# Nanobody replacements against a DUF2147 domain-containing protein

The target is a DUF2147 domain-containing protein from Alphaproteobacteria.

Target sequence: MLTMLFAMAAAAQSADSVVGTWHSPVKNGIIDIQKCGSSLCGTLQSGDDIKANPAAKDVNNKDEAQRGRQLKGIQMLSGFSWDGSAWSGGKVYNPSDGGTYSGKITPVDANSLKLRGCIIWPACKTDTWTRVR

Starting nanobody, numbered sequentially: EVQLLESGGGEVQPGGSLRLSCAASGFTFSRSVMSWYRQAPGKQREWVSTISPSGWIVYAESVKGRFTISRDNAKNTLYLQMSSLRAEDTAVYYCAKPVRDTIYGNPNQKLYWGQGTLVTVKP

The two are predicted to dock like this:
């Protein structure tokens, strides 16, 4: 009785594969993702507005008290939980409109992830982020 | 008080075009997400298109390539340019916005609705 064990290394992405620095197609944002507790923390490090003015402020924030903060370094990603295949239930802050959107981050491969953001149910858009480092 | 007033509906032949307008008041239009929905006779209301303040636009698959959502913040007006109209596009079209303008995308999110404007595409 011949037993053959095929060790197929599925290209499964771990929950931690989303840690790193990522390029977003939205205004060429550069976002650093780190784990923070059981969630993710994502901070905006660069993008079109920051390159044009490194001192650019979060002027579209709907909380007036927050409008004076610089765009560089703001938290854009928070509140995610790993569900076995994706980081779901999170929030994505968009400084271009001051809105916070429901978010889901799905690792695709070592150098790409999908960010699904929902504006009004069921109005969702999925962007592909590519790894910078 | 939030008010949304749709106009521009009417009868049109298949393949024709219409432009719907939604005049908005009672909120900061330029900072709000705006949407179009429609409801055909005997059917549930369905989402058509959404535009964010930053120009993030999404369409329902059934209208993609035929409908164009836009906004004019100076006039507080949302538009829907409809082209290549088909019989299945016959519906009352509604302008909508989220009740809360700070956190979006929850399936239980409540919306303000306009009164609707009827679009009829003749058979």
């Amino acid at each position: 009785m011949l037993t053959m064990l095929f060790a197929m290394a599925a290209a499964a992405q771990s929950a931690d594969s989303v840690v790193g620095t990522w390029h977003s197609p939205v205004k060429n944002g550069i976002i650093d993702i780190q784990k923070c507790g059981s969630s993710l923390c994502g901070t905006l490090q660069s993008g079109d507005d920051i390159k044009a003015n490194p001192a650019a402020k979060d002027v579209n924030n709907k909380d007036e008290a927050q409008r004076g903060r610089q765009l560089k370094g703001i938290q854009m990603l928070s509140g995610f939980s790993w569900d076995g295949s994706a980081w779901s239930g999170g929030k994505v802050y968009n400084p271009s409109d001051g809105g916070t959107y429901s978010g889901k981050i799905t690792p695709v491969d070592a150098n790409s992830l999908k960010l699904r953001g929902c504006i009004i149910w069921p109005a969702c858009k999925t962007d592909t982020w590519t790894r910078v480092r | 008080e939030v008010q949304l007033l749709e106009s521009g509906g009417g009868e049109v032949q298949p393949g024709g075009s219409l432009r719907l307008s939604c005049a908005a008041s009672g909120f900061t239009f330029s900072r709000s997400v705006m949407s179009w929905y429609r409801q055909a006779p005997g059917k549930q209301r369905e989402w058509v298109s959404t535009i964010s303040p930053s120009g993030w636009i999404v369409y329902a698959e059934s209208v993609k390539g035929r409908f164009t959502i836009s906004r004019d913040n100076a006039k507080n007006t949302l538009y829907l340019q409809m082209s290549s109209l088909r019989a299945e596009d016959t519906a009352v079209y509604y302008c909508a916005k989220p009740v809360r303008d700070t956190i979006y995308g929850n399936p239980n999110q409540k919306l303000y609705w306009g009164q609707g404007t009827l679009v009829t595409v003749k058979p």

All structures and binding outcomes here come from computation, not experiment.

## Val33Phe + Ile103Asn

The binder's Val33 in CDR1 rests against target Ile119, while its Ile103 in CDR3 grazes target Lys91 and Thr100. Predicted binding is weaker, so the starting design remains the current lead. The variant cannot be placed reliably on the target. Phenylalanine may crowd the interface, but either replacement could be responsible.

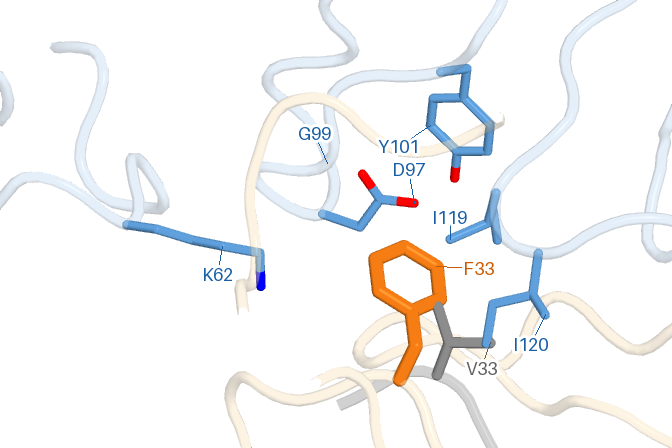
Val33Phe near target Ile119 and Ile120, with the old side chain gray, the new one orange and target residues blue. Dashes in these pictures mark polar contacts in a single prediction; the description keeps to bonds found in a majority of the models.

## Arg31Asp + Ser54Thr

In CDR1, Arg31 hydrogen-bonds with target Asn60 and Lys62 and lies near the target's like-charged Arg67. In CDR2, Ser54 touches target Ser96 and Asp97. The pair is computed to be favorable and becomes the current lead.

Asp31 makes no lasting contact, whereas Thr54 hydrogen-bonds to target Asp97 and Tyr101. The gain may reflect these bonds, relief of charge repulsion, or both.

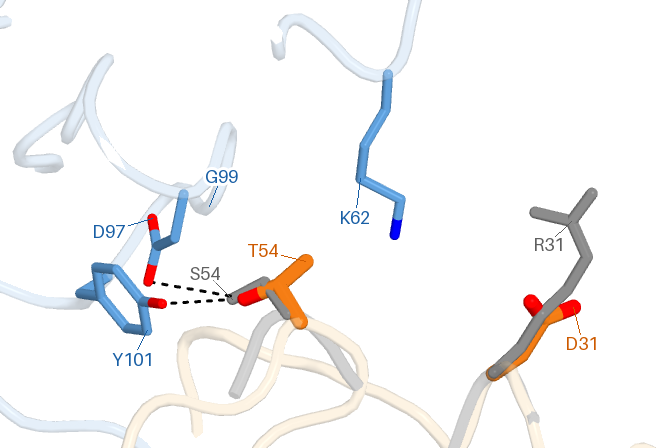
Ser54Thr and Arg31Asp with target Lys62, Asp97 and Tyr101, the old binder overlaid on the new pose.

## Thr50Ile + Pro107Leu

Thr50 in CDR2 sits against target Ile119 and Ala123, and Pro107 in CDR3 against target Trp121. Predicted affinity is far lower, and both replacements are dropped. No reliable pose emerges to explain this, though the larger side chains may not fit.

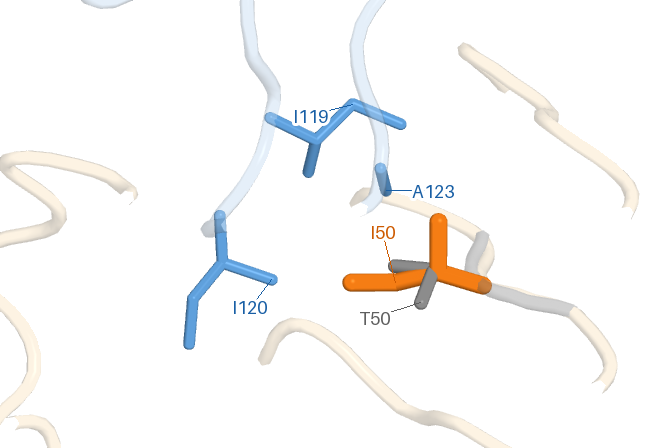
Thr50Ile near target Ile119, Ile120 and Ala123, the variant overlaid on the earlier pose.

## Gly105Ala

Gly105 in CDR3 only brushes target Ser102 and Ile120. Alanine outperforms it in silico and is carried forward. Its contacts, with target Ser102 and Trp121, are too faint to explain the gain. Alanine allows fewer backbone conformations than glycine and may steady the loop.

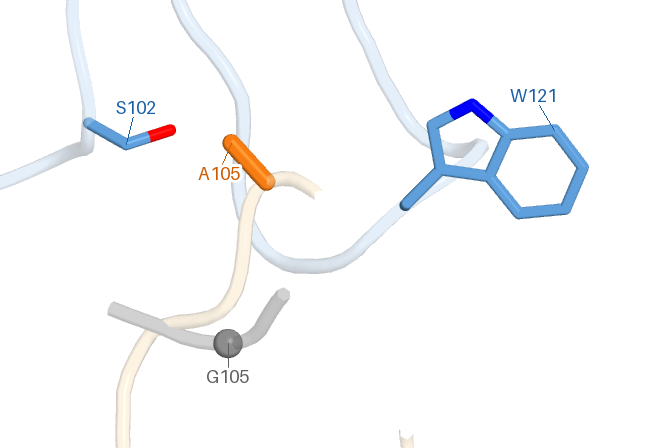
Gly105Ala with target Ser102 and Trp121, the old binder overlaid on the new pose.

## Trp56Asn + Ala105Gly

Trp56 in CDR2 spreads across target Tyr101, Gly117, Cys118, Ile119 and Lys125, while the binder's Ala105 skims target Ser102 and Trp121. These replacements are expected to hurt and are not kept.

Asn56 hydrogen-bonds to target Asp97 as the binder's Thr54 loses that bond, and it retains packing only with target Tyr101 and Ile119. Reduced coverage is a likely cost, perhaps alongside a looser CDR3.

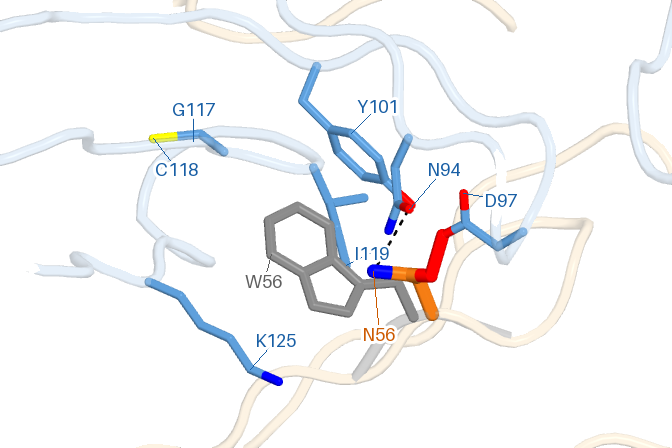
Trp56Asn among target Asp97, Tyr101, Cys118, Ile119 and Lys125.

## Tyr104Lys + Asn106Val

In the current lead's CDR3, Tyr104 shares a backbone-to-backbone hydrogen bond with target Trp121, which the binder's Asn106 just reaches. Predicted binding is stronger, and both replacements are retained.

Lys104 keeps the backbone bond and Val106 remains marginal, so these contacts do not account for the improvement, and neither replacement can be credited alone.

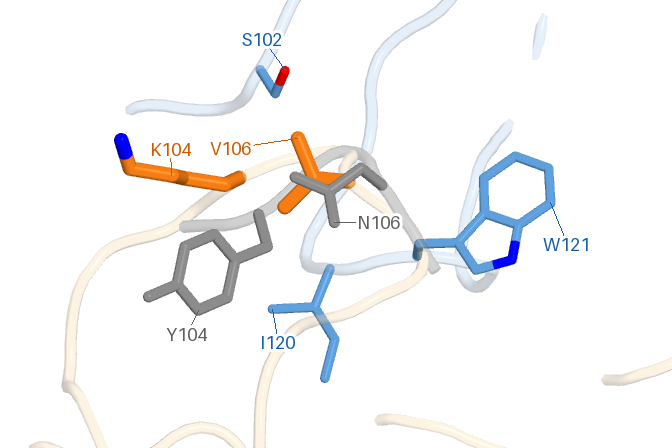
Tyr104Lys and Asn106Val beside target Ser102, Ile120 and Trp121.

## Trp56Thr + Ala105Val

The binder's Trp56 covers its broad patch around target Ile119, and its Ala105 now leans on target Cys118. The variant underperforms in silico, leaving the current lead in place.

Thr56 hydrogen-bonds to target Asp97 and Tyr101 but loses target Gly117, Cys118 and Lys125. Val105 meets target Ser102 and Cys118. New polar bonds may not repay the loss of a large ring, although valine could also contribute.

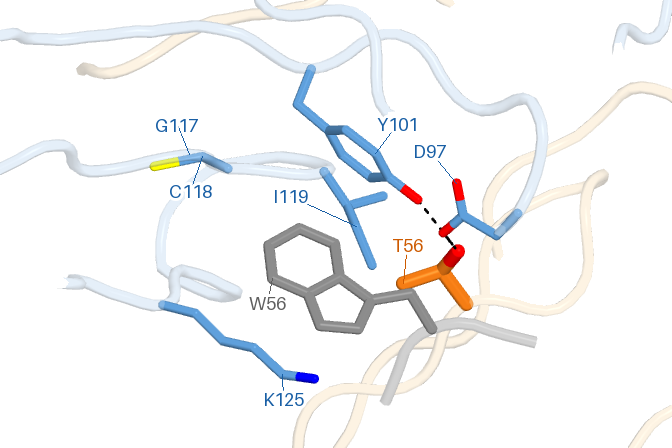
Trp56Thr among target Asp97, Tyr101, Gly117, Cys118 and Lys125.

## Thr102Val + Lys104Met

Within CDR3, Thr102 lightly touches target Ile120, and Lys104 holds the backbone bond to target Trp121. The combination is computed to be unfavorable and is set aside.

Val102 grazes target Ile119 and Ile120, while Met104 brushes target Lys91 and lacks the backbone bond. Losing a main-chain interaction suggests that the loop has shifted.

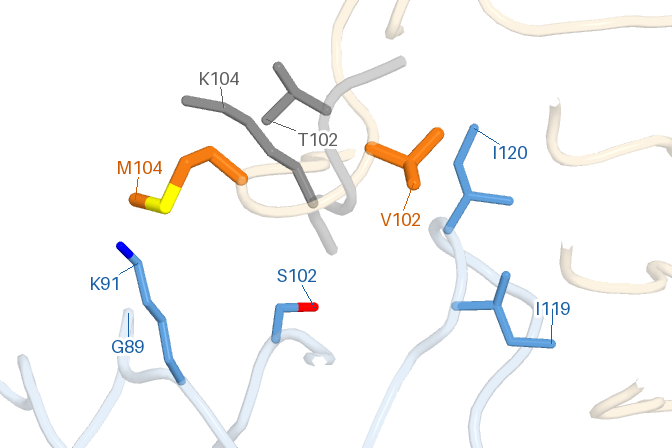
Lys104Met and Thr102Val with target Lys91, Ile119 and Ile120.

## Ala105Leu + Gln109Tyr

The binder's Ala105 contacts target Cys118, and Gln109, further along CDR3, scarcely reaches target Ile120. Predicted affinity is lower, so neither replacement stays.

Leu105 moves onto target Ile119 and Ile120, its backbone bonding to target Ser102. Tyr109 engages target Ile120 and Trp121. Meanwhile, CDR2 loses hydrogen bonds from Ser52 to target Tyr101 and from Ile57 to target Lys125. Extra CDR3 bulk may unsettle CDR2.

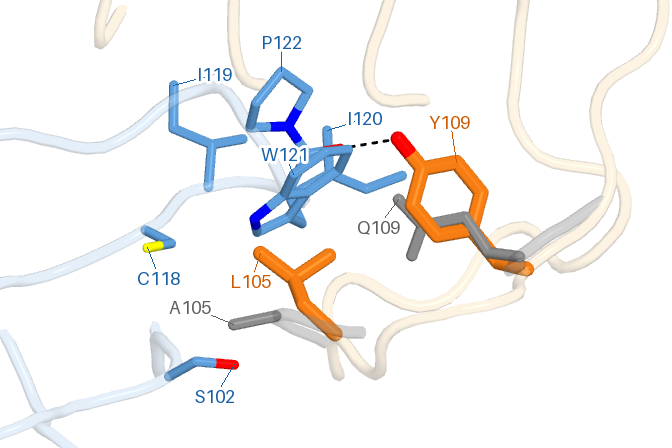
Ala105Leu and Gln109Tyr with target Cys118, Ile120 and Trp121, the old binder overlaid on the new pose.

## Thr50Leu + Thr54Gly

In CDR2, Thr50 lies against target Ile119 and Ala123, and Thr54 hydrogen-bonds to target Asp97 and Tyr101. Predicted binding is much weaker, and the current lead stands.

There is no dependable model of this complex. Glycine removes a bonding hydroxyl, and a larger hydrophobic residue at binder position 50 again accompanies a large loss, suggesting limited room.

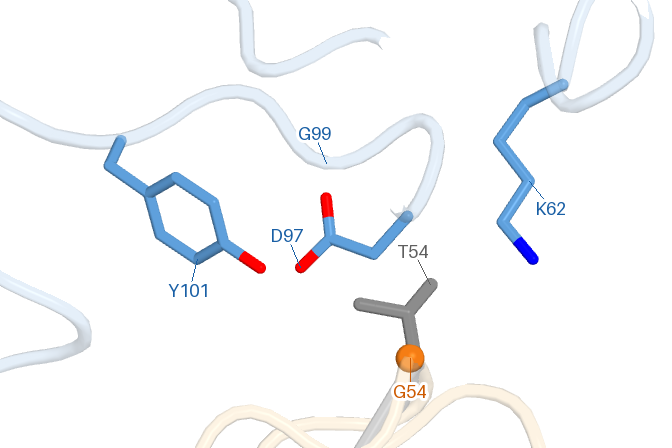
Thr54Gly near target Asp97 and Tyr101, the variant overlaid on the earlier pose.

## Ile57Thr

Ile57 in CDR2 hydrogen-bonds through its backbone to target Lys125. Predicted affinity is essentially unchanged, and isoleucine stays. Threonine preserves the bond, consistent with the main chain mattering more here than the side chain.

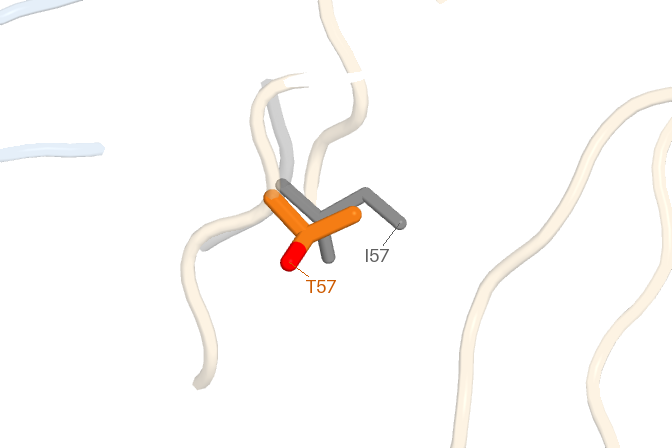
Ile57Thr, with no target residue close enough to draw.

## Val58Tyr

Val58 in CDR2 nestles against target Ala123 and Lys125. Tyrosine is expected to hurt greatly and is not adopted.

The ring also reaches target Ile119, but the binder's Thr50 loses that residue, its Val33 loses target Ile120, and its Ser52 no longer bonds to target Tyr101. The added bulk probably pries neighboring contacts apart.

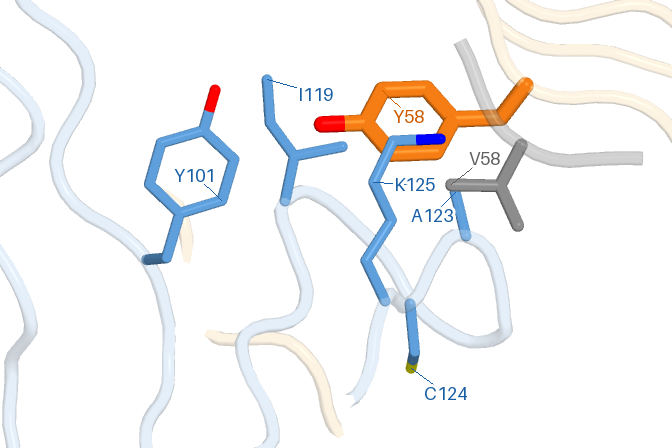
Val58Tyr beside target Ile119, Ala123 and Lys125.

## Val58Trp + Lys104Met

The binder's Val58 touches target Ala123 and Lys125, and its Lys104 pairs with the backbone of target Trp121. This variant underperforms by a wide margin in silico and is discarded.

Trp58 contacts target Ile119, Ala123 and Cys124, while Met104 has no stable partner. The binder's Thr50 and Ser52 both lose target Ile119, and the Ser52 hydrogen bond disappears. The resemblance to Val58Tyr points to crowding, though methionine may add to the loss.

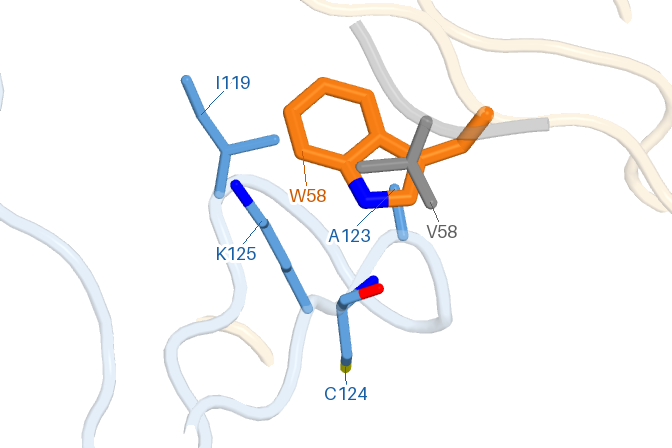
Val58Trp beside target Ile119, Ala123, Cys124 and Lys125.

## Ser52Asp

Ser52 in CDR2 hydrogen-bonds to target Tyr101 and touches target Ile119. The replacement is computed to be strongly unfavorable, so serine remains.

Asp52 keeps the packing contact, but neither it nor the binder's Thr54 bonds to target Tyr101. A carboxylate is probably costly to bury beside a hydrophobic side chain, and it cannot donate a hydrogen bond as serine can.

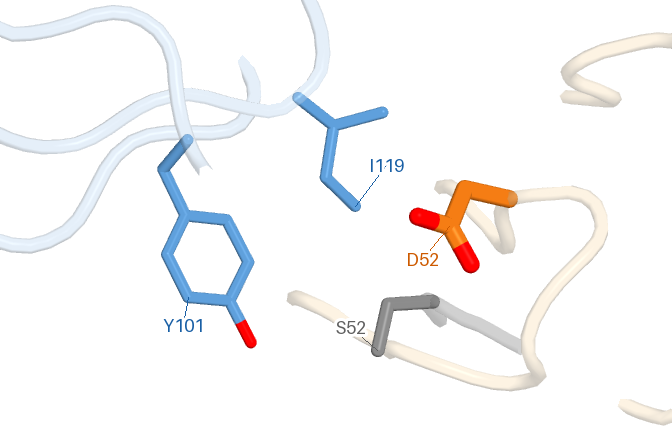
Ser52Asp with target Tyr101 and Ile119.

## Trp56Tyr + Pro107Glu

The binder's Trp56 spans target Tyr101, Gly117 through Ile119, and Lys125, while its Pro107 rests on target Trp121. Predicted binding is about the same, and the current lead is retained.

Tyr56 still covers target Tyr101, Ile119 and Lys125, and Glu107 still meets target Trp121, although the binder's Ser52 loses its hydrogen bond. Another aromatic ring apparently does much of tryptophan's job, unless the replacements offset each other.

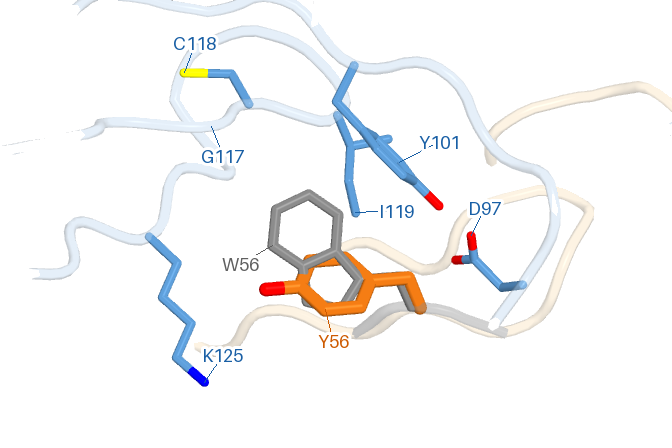
Trp56Tyr among target Tyr101, Ile119 and Lys125.

## Val33Ile + Ala105Leu

The binder's Val33 contacts target Ile119 and Ile120, and its Ala105 contacts target Cys118. Predicted affinity is much lower, and the pair is dropped.

Both new residues keep those partners, and Leu105 adds target Ser102. The binder's Ser52 loses its hydrogen bond, but that also happens in the neutral preceding trial. The contacts thus leave the large loss unexplained, though overpacking is plausible.

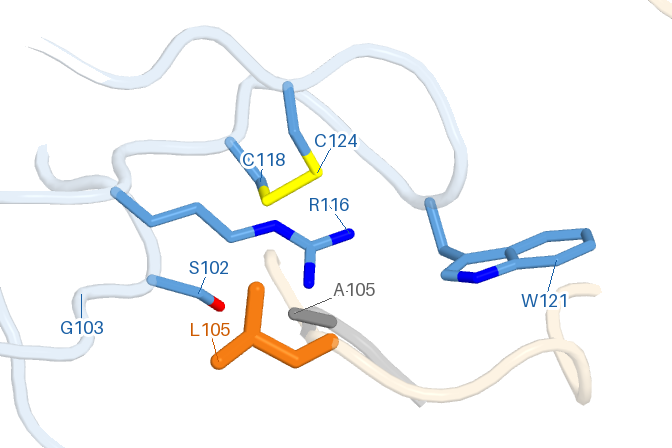
Ala105Leu near target Ser102, Cys118 and Trp121.

## Thr54Ser + Lys104Tyr

The binder's Thr54 bonds to target Asp97 and Tyr101, and its Lys104 to the backbone of target Trp121. Restoring both starting residues is expected to hurt, so the current lead holds.

Ser54 keeps its bond to target Asp97, but both it and the binder's Ser52 lack bonds to target Tyr101. Tyr104 trades the backbone bond for contact with target Ile120. Threonine's methyl group may help orient its hydroxyl, though this trial does not isolate that effect.

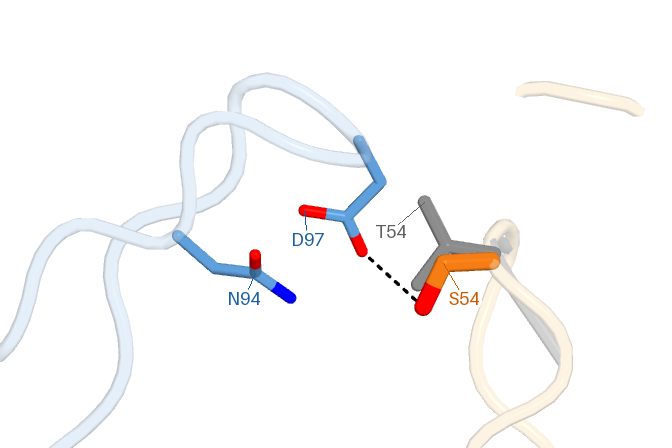
Thr54Ser with target Asn94 and Asp97, the old binder overlaid on the new pose.

## Arg31Asp + Ser54Thr + Tyr104Lys + Gly105Ala + Asn106Val

The best design overall carries these five replacements. Its predicted binding is far stronger than that of the starting nanobody, with moderate confidence in the modelled interface.

Final sequence: EVQLLESGGGEVQPGGSLRLSCAASGFTFSDSVMSWYRQAPGKQREWVSTISPTGWIVYAESVKGRFTISRDNAKNTLYLQMSSLRAEDTAVYYCAKPVRDTIKAVPNQKLYWGQGTLVTVKP

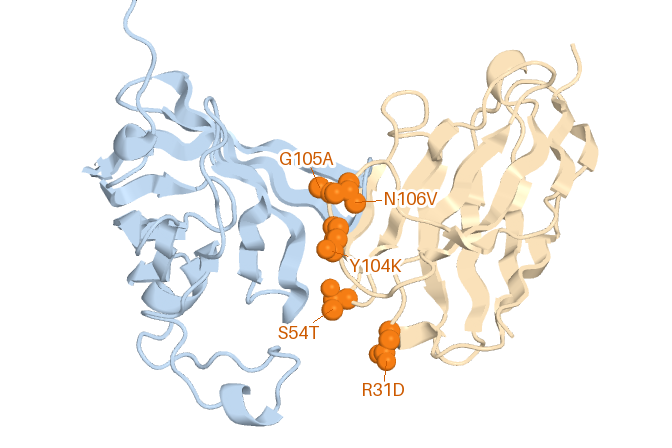
The final complex, with the target pale blue, the binder pale orange and side chains that differ from the start as orange spheres.

The predictions favor a binder that fits closely around the target's hydrophobic stretch from Cys118 to Ala123, using Val33, framework Trp47 and especially CDR2. Within CDR2, they favor an aromatic ring at 56, compact side chains at 50 and 58, and small hydroxyl residues, Ser52 and Thr54, facing target Tyr101 and Asp97. Binder positions 57 and 104 contribute backbone hydrogen bonds. In CDR3, alanine is preferred at 105. The binder's Asp31, Thr54, Lys104 and Val106 are supported only by paired replacements.

The clearest things to avoid are large aromatics at binder position 58 and aspartate at 52. Paired trials also argue against small polar residues at 56 and added bulk at 33, 50 or 105. On this surface, a larger side chain often gains contacts of its own while predicted binding weakens.